# Antibody Fv designs against the HPr domain-containing protein of Anaeromassilibacillus sp. An172

Target: MEVFKLYTRNIIIKNLDDAKSIVNIANKYKNLSIKISKDDYSIDAHSIMGVISMGVLNSEFSGAISLNVDGDVPEDFKKDIENYVVNESL

Starting Fv, with VH and VL each numbered sequentially: VH: QVQLQESGPGLVAPSQSLSITCTVSGFSSPIVLANWVRQPPGKGLEWLGMIKTYDRTTYNSALKSRLSISKDNSKSQVFLKMNSLHTDDTARYYCARWDDSDDDYWGQGTTVTVSS VL: DIVLTQSPASLSASVGETVTITCRASGNVYDLLAWYQQKQGKSPQLLVYYDFRLYDGVPSRFSGSGSGTQYSLKINSLQPDDFGSYYCQHFYNPFTFGGGTKLEIK

The predicted pose of the binder on its target:
């Protein structure tokens, strides 16, 4: 069965240390297509320049942003990002 | 593949303004990030500024009052404008590191000579 | 703005030697530092970027190291193709380049 699968979580990046951590996690999984998006902007989470440019030094970056991964996501990736995931209520 | 091509005036008189266009081809995505860098003859690299998300710009502090960077995604172009030119502004001008990846994309650069 | 001071400004070395180029920052750049090589008449080329990762295709005889305000590029076993200019660049806020190091054949 072919299924389009997108793993999506809302995350918060509070500061430069969080930005570095997200980029370092993404680079443990170079095979994954990992994107961070807000509004119409989507950037490659493997790129520290890209993540910083999303406004790490801007108060708007303190809000939730979307982390998106195409395809199946390893369980250790899910554990790695857990500290950044926003509590989401149904 | 991805190509960056700078287009500028070549020769410009002092006190005039410089406009350089960087045309991007081979990308399927809108322009998010772009850097401008210059190199005077026989000298080192000097970062001029960048445009980033939400069209926010950051400039070299020494040149900030004379610089403007903008883009037009419908044309896949990024623009550099520099006012009040001096002969010290003679340099090769590059657009570089164009997308939000860590990939190394540089144009060949365009030479601008500021001379009476 | 953070100033990057490269040392030495120029260096003569023989093929097979090991050289180290340093880049001192006037303030913490938090490892947000890259190294470029520029050969005469060519555009700069990325060698080492964030977290001292080698750019694709760069030989493993190149390595970056450092933290805080002190950074180094080491080139083991110099090859003829390694002669040219080397620049550090930080991308913390705002970006700046070091003054460059010219590496010449002895």
């Amino acid at each position: 069965m072919e299924v389009f699968k997108l793993y999506t979580r809302n995350i918060i990046i509070k500061n430069l240390d969080d930005a570095k951590s997200i980029v370092n996690i993404a680079n443990k999984y170079k095979n994954l297509s990992i994107k961070i998006s807000k509004d119409d902007y989507s950037i490659d989470a493997h790129s520290i320049m890209g993540v910083i440019s999303m406004g790490v030094l801007n108060s708007e970056f303190s809000g939730a942003i979307s982390l998106n991964v195409d395809g199946d996501v390893p369980e250790d990736f899910k554990k790695d990002i857990e500290n950044y995931v926003v509590n989401e209520s149904l | 593949q991805v190509q960056l091509q700078e287009s500028g005036p070549g020769l410009v008189a002092p006190s005039q303004s410089l406009s350089i266009t960087c045309t991007v081809s081979g990308f399927s995505s809108p322009i998010v990030l772009a850097n401008w860098v210059r190199q005077p003859p026989g000298k080192g690299l000097e970062w001029l500024g960048m445009i980033k998300t939400y069209d926010r710009t950051t400039y070299n502090s020494a040149l900030k009052s004379r610089l403007s960077i903008s883009k037009d995604n419908s044309k896949s172009q990024v623009f550099l404008k520099m006012n009040s030119l001096h002969t010290d502004d003679t340099a090769r001008y590059y657009c570089a590191r164009w997308d939000d990846s860590d990939d190394d994309y540089w144009g060949q650069g365009t030479t601008v000579t500021v001379s009476s | 703005d953070i100033v990057l001071t490269q040392s030495p400004a120029s260096l003569s070395a023989s093929v097979g030697e090991t050289v180290t180029i340093t880049c001192r920052a006037s303030g913490n750049v938090y490892d947000l530092l890259a190294w470029y090589q520029q050969k005469q008449g060519k555009s700069p080329q990325l060698l080492v970027y964030y977290d001292f990762r080698l750019y694709d295709g760069v030989p493993s005889r190149f390595s970056g190291s450092g933290s805080g305000t002190q950074y180094s590029l080491k080139i083991n076993s110099l090859q003829p193709d390694d002669f040219g200019s080397y620049y550090c660049q930080h991308f913390y806020n705002p970006f700046t380049f070091g003054g460059g190091t010219k590496l010449e054949i002895k």

All structures and effects on binding described here were computed rather than measured.

## The heavy-chain edge and the CDR loops of both chains

The first design changed VH serine 29 to histidine and ranked about the same as the start. Neither side chain kept a steady contact with the target, so the swap was dropped.

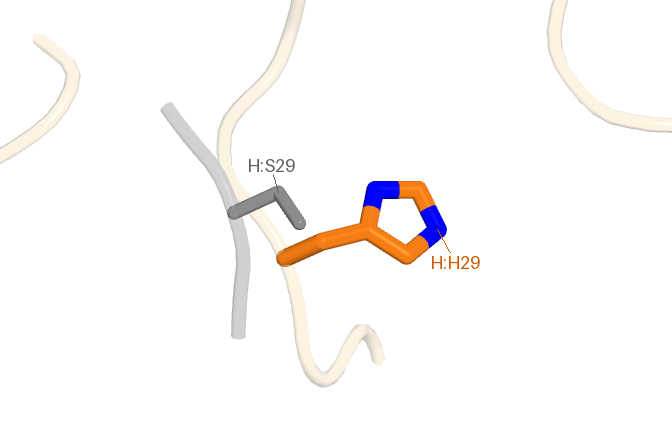
VH serine 29 to histidine, with no target residue near enough to draw; close-ups show old side chains gray, new ones orange and target residues blue. In every panel, a dashed line is a polar contact in that particular model; the discussion ignores those that don't recur across predictions.

The next design combined VH tyrosine 54 to valine, serine 101 to threonine and aspartate 102 to leucine with VL aspartate 51 to asparagine. Predicted affinity decreased sharply, and no reliable pose emerged. Tyr54 had hydrogen-bonded to target Asp39 and Asp102 to target Ser47. Valine and leucine side chains cannot do that, though no single swap could be blamed.

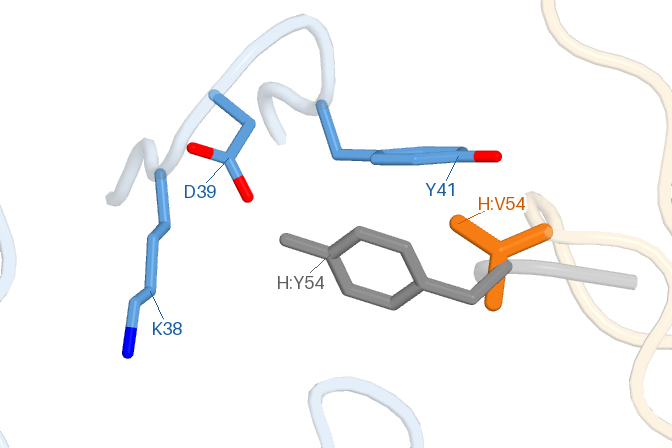
VH tyrosine 54 to valine, overlaid on the earlier pose, with target Lys38, Asp39 and Tyr41.

With VL tyrosine 50 to aspartate and phenylalanine 91 to leucine, the design ranked lower. Both rings had rested against target Ile48, and Tyr50 had also reached target Lys20, Val23 and Asn24. The new pose was uncertain, but stripping aromatic cover from a hydrophobic patch was a plausible cost.

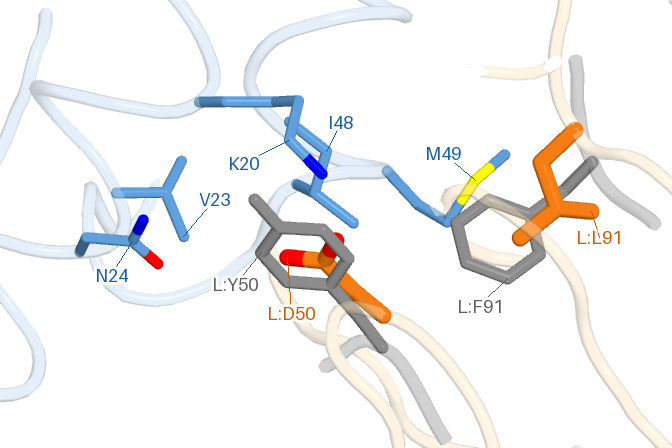
VL tyrosine 50 to aspartate and phenylalanine 91 to leucine, with target Lys20, Val23, Asn24, Ile48 and Met49.

VH arginine 97 to proline left predicted affinity essentially unchanged. Contact with target Met49 disappeared, while VH Asp100 gained a salt bridge to target Lys35, perhaps in compensation. The starting design stayed in place.

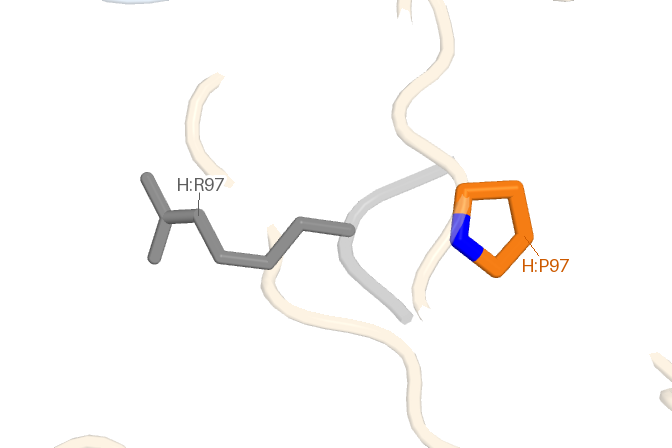
VH arginine 97 to proline, with the old binder overlaid on the new pose and no target residue near enough to draw.

## CDR-H1 and CDR-H2 around target Tyr41 and Ser53

Pairing VH proline 30 to isoleucine with lysine 52 to arginine increased predicted affinity. Ile30 lay against target Asp40 and Tyr41, where proline had made no lasting contact. Arg52 kept lysine's contact with target Ser53, and its longer side chain added a salt bridge to target Glu60. Either could have helped, and both were carried forward.

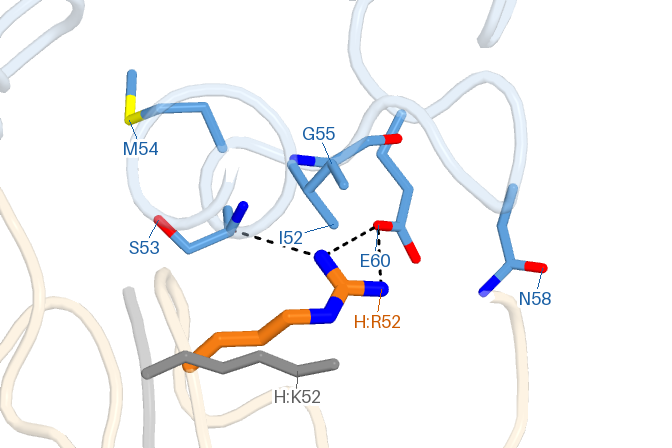
VH lysine 52 to arginine, with target Ser53, Met54, Asn58 and Glu60.

The following design took VH threonine 53 to valine, tyrosine 54 to arginine and arginine 56 to serine, plus VL tyrosine 92 to serine. It ranked higher and became the best design so far.

Arg54 replaced a hydrogen bond to target Asp39 with a salt bridge, lay along target Lys38, Tyr41 and Met54, and bonded to the Met54 backbone. Val53 sat against target Ile43 and Met54, and its backbone and that of VH Val32 hydrogen-bonded to target Ser53. These gains apparently outweighed Ser56 giving up a salt bridge to target Glu60 and Ser92 retreating from target Leu16, although the credit could not be divided.

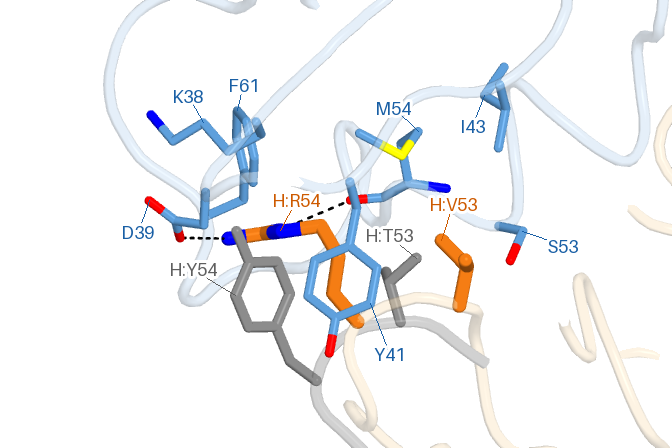
VH tyrosine 54 to arginine and threonine 53 to valine, with target Lys38, Asp39, Tyr41, Ile43, Ser53 and Met54.

VH arginine 54 to lysine, tried alone, made predicted affinity far lower. Lysine paired with target Asp40 instead of Asp39 and lost target Met54, while the neighboring backbone bonds to target Ser53 vanished. Positive charge was evidently insufficient; arginine's broad guanidinium group probably helped seat the loop.

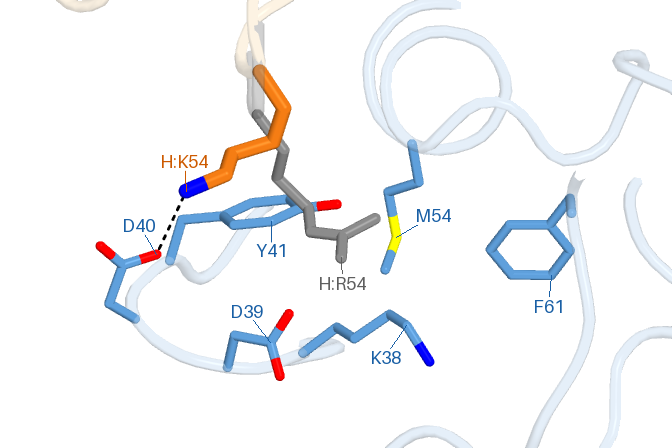
VH arginine 54 to lysine, with target Lys38, Asp39, Asp40, Tyr41 and Met54.

## The heavy chain around target Ser47 to Ser53

A design with VH aspartate 102 to glutamine and VL tyrosine 50 to glutamate ranked far lower and could not be placed reliably. Asp102 had bonded to target Ser47 and the backbone of Ile48 and Met49, as suits a short carboxylate capping the start of a helix. Glutamine may have fitted poorly there, but the other swap also put charge beside hydrophobic target Val23 and Ile48.

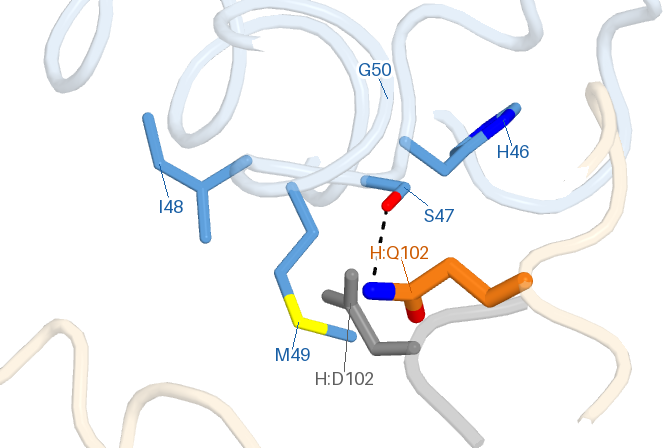
VH aspartate 102 to glutamine, with target Ser47, Ile48, Met49 and Gly50.

Predicted affinity also decreased steeply with VH tryptophan 98 to methionine, which left the pose unresolved. Trp98 had pressed against target Met49. A flexible chain probably could not replace the rigid ring, either in that contact or in supporting CDR-H3.

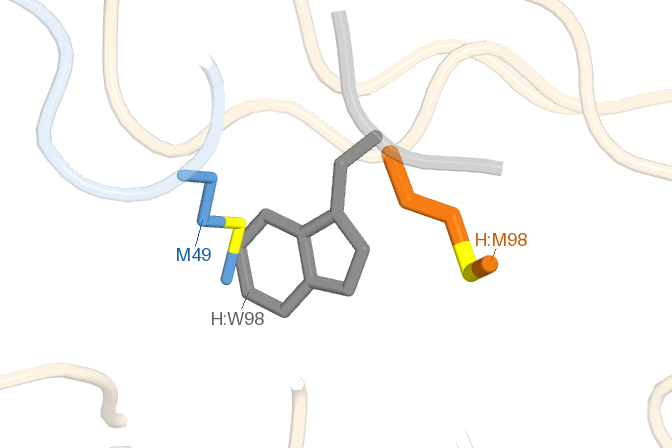
VH tryptophan 98 to methionine, with target Met49.

After VH leucine 33 to isoleucine, the design ranked far lower. Ile33 still touched target Ser53, but VH Val32 and Val53 lost their backbone bonds to that serine, and Val53 lost target Met54. Branching closer to the backbone may have nudged both loops out of position.

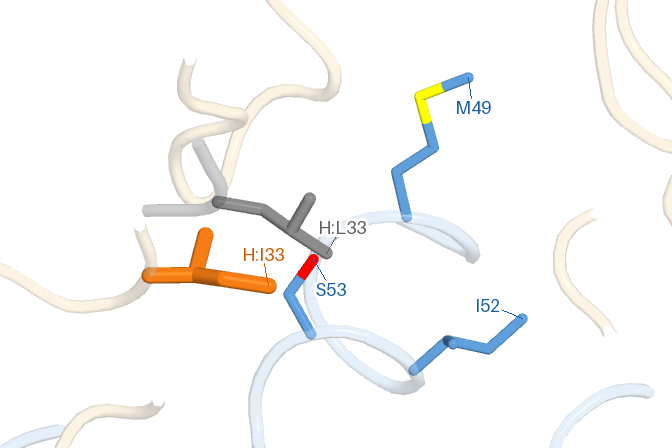
VH leucine 33 to isoleucine, with target Met49, Ile52 and Ser53.

## The light-chain loops

VL asparagine 93 to glycine increased predicted affinity, making this the best design so far. Asparagine had no steady contact and glycine only grazed target Leu57. Elsewhere, VH Asp100 gained contact with target Ile43, but VL Asp51 lost a salt bridge to target Lys20, and VH Arg54 lay near the like-charged target Lys38. The contacts did not clearly explain the gain.

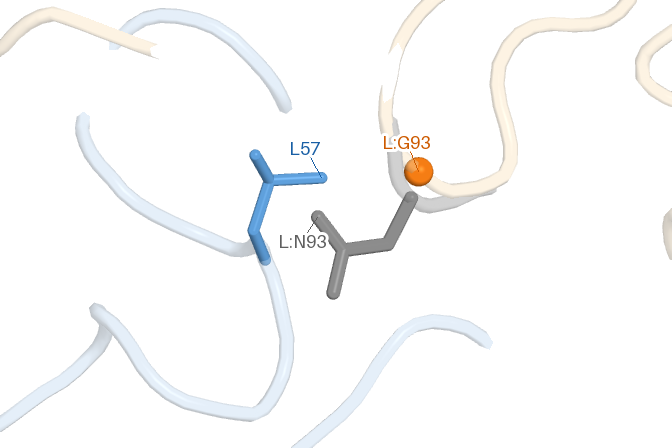
VL asparagine 93 to glycine, with target Leu57.

Swapping VL tyrosine 30 to tryptophan and tyrosine 50 to valine gave much lower predicted affinity. Trp30 kept target Leu16 and the backbone bond to target Lys20 but lost target Asp17. Val50 still touched target Ile48 but had no hydroxyl to bond to target Asn24. Either loss could have mattered.

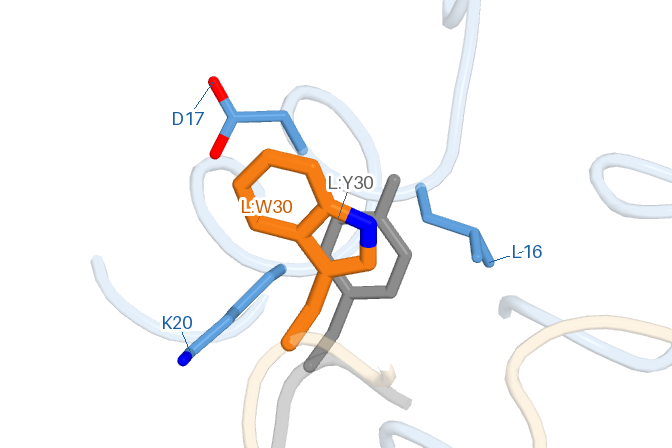
VL tyrosine 30 to tryptophan, with target Leu16, Asp17 and Lys20.

VL glycine 93 to valine ranked lower. The faint contact with target Leu57 went, and valine made no steady replacement. Since glycine outranked both asparagine and valine, the loop may have benefited from its backbone freedom or small size.

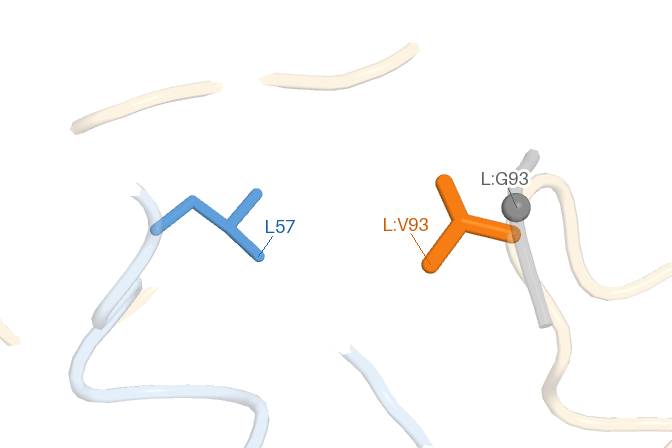
VL glycine 93 to valine, with target Leu57.

## The heavy-chain core and its light-chain flank

Another design combined VH leucine 33 to methionine, valine 53 to phenylalanine, serine 101 to phenylalanine and aspartate 102 to serine. Predicted affinity was far lower, with no dependable pose. Phe53 may have crowded the space beside target Tyr41 and Met54, and Ser102 lacked the carboxylate that had bonded to target residues 47 to 49. The effects could not be separated.

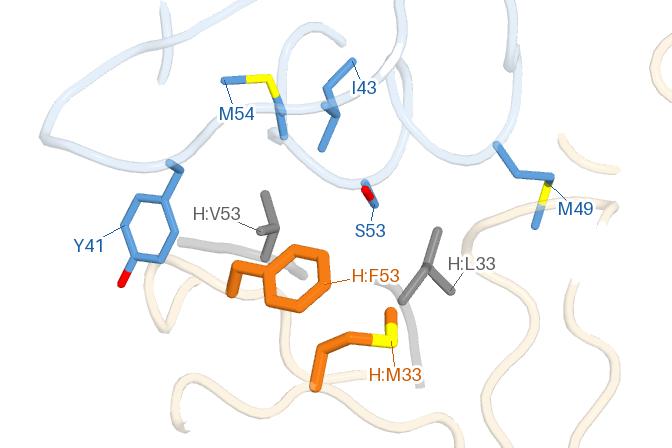
VH valine 53 to phenylalanine and leucine 33 to methionine, with target Tyr41, Ile43, Met49, Ser53 and Met54.

VH aspartate 100 to lysine with VL tyrosine 30 to phenylalanine ranked much lower. Asp100 had nestled against target Ile43 and bonded to the backbone of target Asp44, whereas lysine only skimmed Asp44 and Ser47. Phe30, like tryptophan before it, lost target Asp17, hinting at a role for the tyrosine hydroxyl.

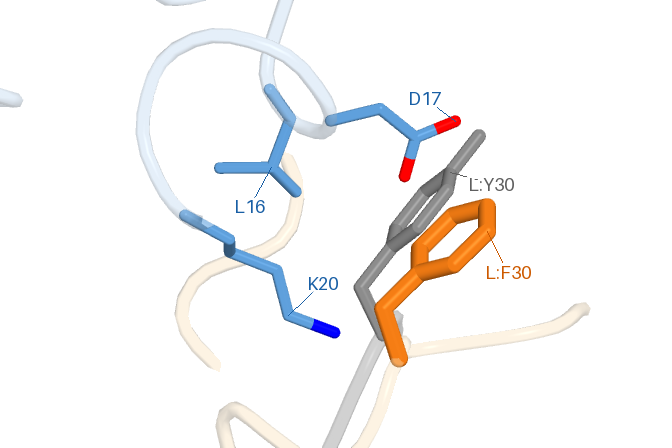
VL tyrosine 30 to phenylalanine, with target Leu16, Asp17 and Lys20.

With VL serine 92 to isoleucine and phenylalanine 95 to tyrosine, predicted affinity decreased greatly and the pose became uncertain. The original residues had only brushed target Leu16 and Ile52, respectively, so lost contacts explained little. Added bulk may have disturbed CDR-L3.

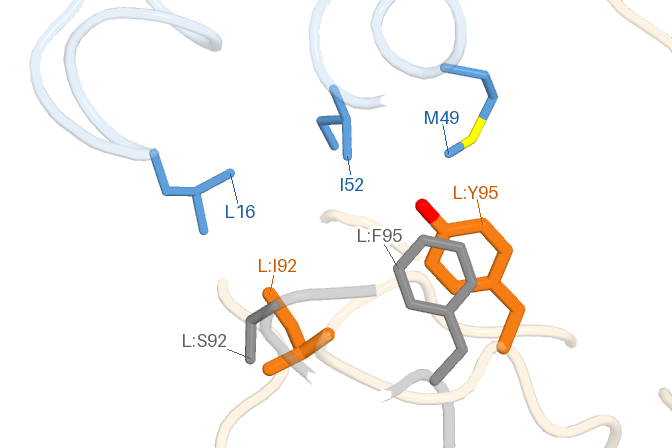
VL phenylalanine 95 to tyrosine and serine 92 to isoleucine, with target Leu16, Met49 and Ile52.

The next design carried VH serine 29 to histidine, leucine 33 to glycine and arginine 54 to tyrosine, plus VL phenylalanine 52 to glycine. It ranked far lower. Gly33 and VH Val53 both lost target Ser53, and Tyr54 gave up the salt bridge to target Asp39. New contacts, including Tyr54 with target Phe61, apparently did not compensate. VH 29 and VL 52 stayed clear of the target.

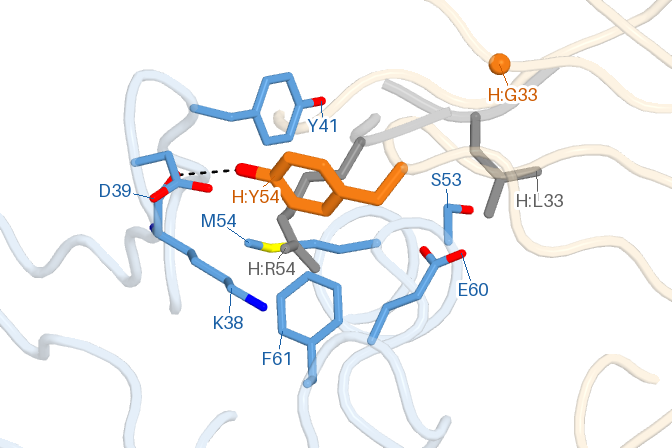
VH arginine 54 to tyrosine and leucine 33 to glycine, with target Lys38, Asp39, Tyr41, Ser53, Met54 and Phe61.

VH arginine 52 to glutamine with serine 101 to histidine left predicted affinity about level, and neither was kept. Gln52 retained target Ser53 but lost Leu57, while His101 only grazed target Asp44 and Ser47. Arg52's earlier salt bridge to target Glu60 was already absent, which may explain why its charge seemed dispensable.

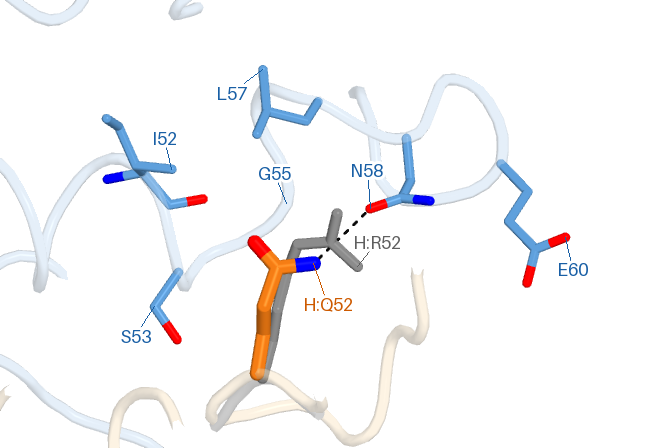
VH arginine 52 to glutamine, with target Ser53, Leu57 and Glu60.

## The whole interface

The best design overall ranked far higher than the start, with a confidently predicted interface. It carried VH Ile30, Arg52, Val53, Arg54 and Ser56, plus VL Ser92 and Gly93.

Its sequence: VH: QVQLQESGPGLVAPSQSLSITCTVSGFSSIIVLANWVRQPPGKGLEWLGMIRVRDSTTYNSALKSRLSISKDNSKSQVFLKMNSLHTDDTARYYCARWDDSDDDYWGQGTTVTVSS VL: DIVLTQSPASLSASVGETVTITCRASGNVYDLLAWYQQKQGKSPQLLVYYDFRLYDGVPSRFSGSGSGTQYSLKINSLQPDDFGSYYCQHFSGPFTFGGGTKLEIK

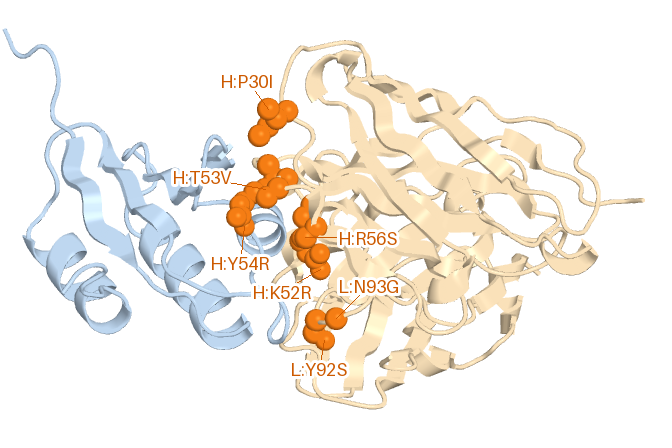
The final complex, with the target pale blue, the binder pale orange and side chains that differ from the start as orange spheres.

The predictions favored arginine at VH 54, reaching target Asp39 across Tyr41 and Met54, with leucine at VH 33 and a compact valine at VH 53 beside the backbone bonds to target Ser53. They favored tryptophan at VH 98 against target Met49 and glycine at VL 93.

On evidence from combined swaps, they also favored aspartates at VH 100 and 102 for the target backbone at Asp44, Ile48 and Met49. The same applied to tyrosines at VL 30 and 50 and phenylalanine at VL 91, covering target Leu16, Ile48 and Met49.

Designs ranked lower with acids at VL 50, added bulk in CDR-L3, or seemingly conservative replacements such as lysine at VH 54 and isoleucine at VH 33, so the predictions favored avoiding those.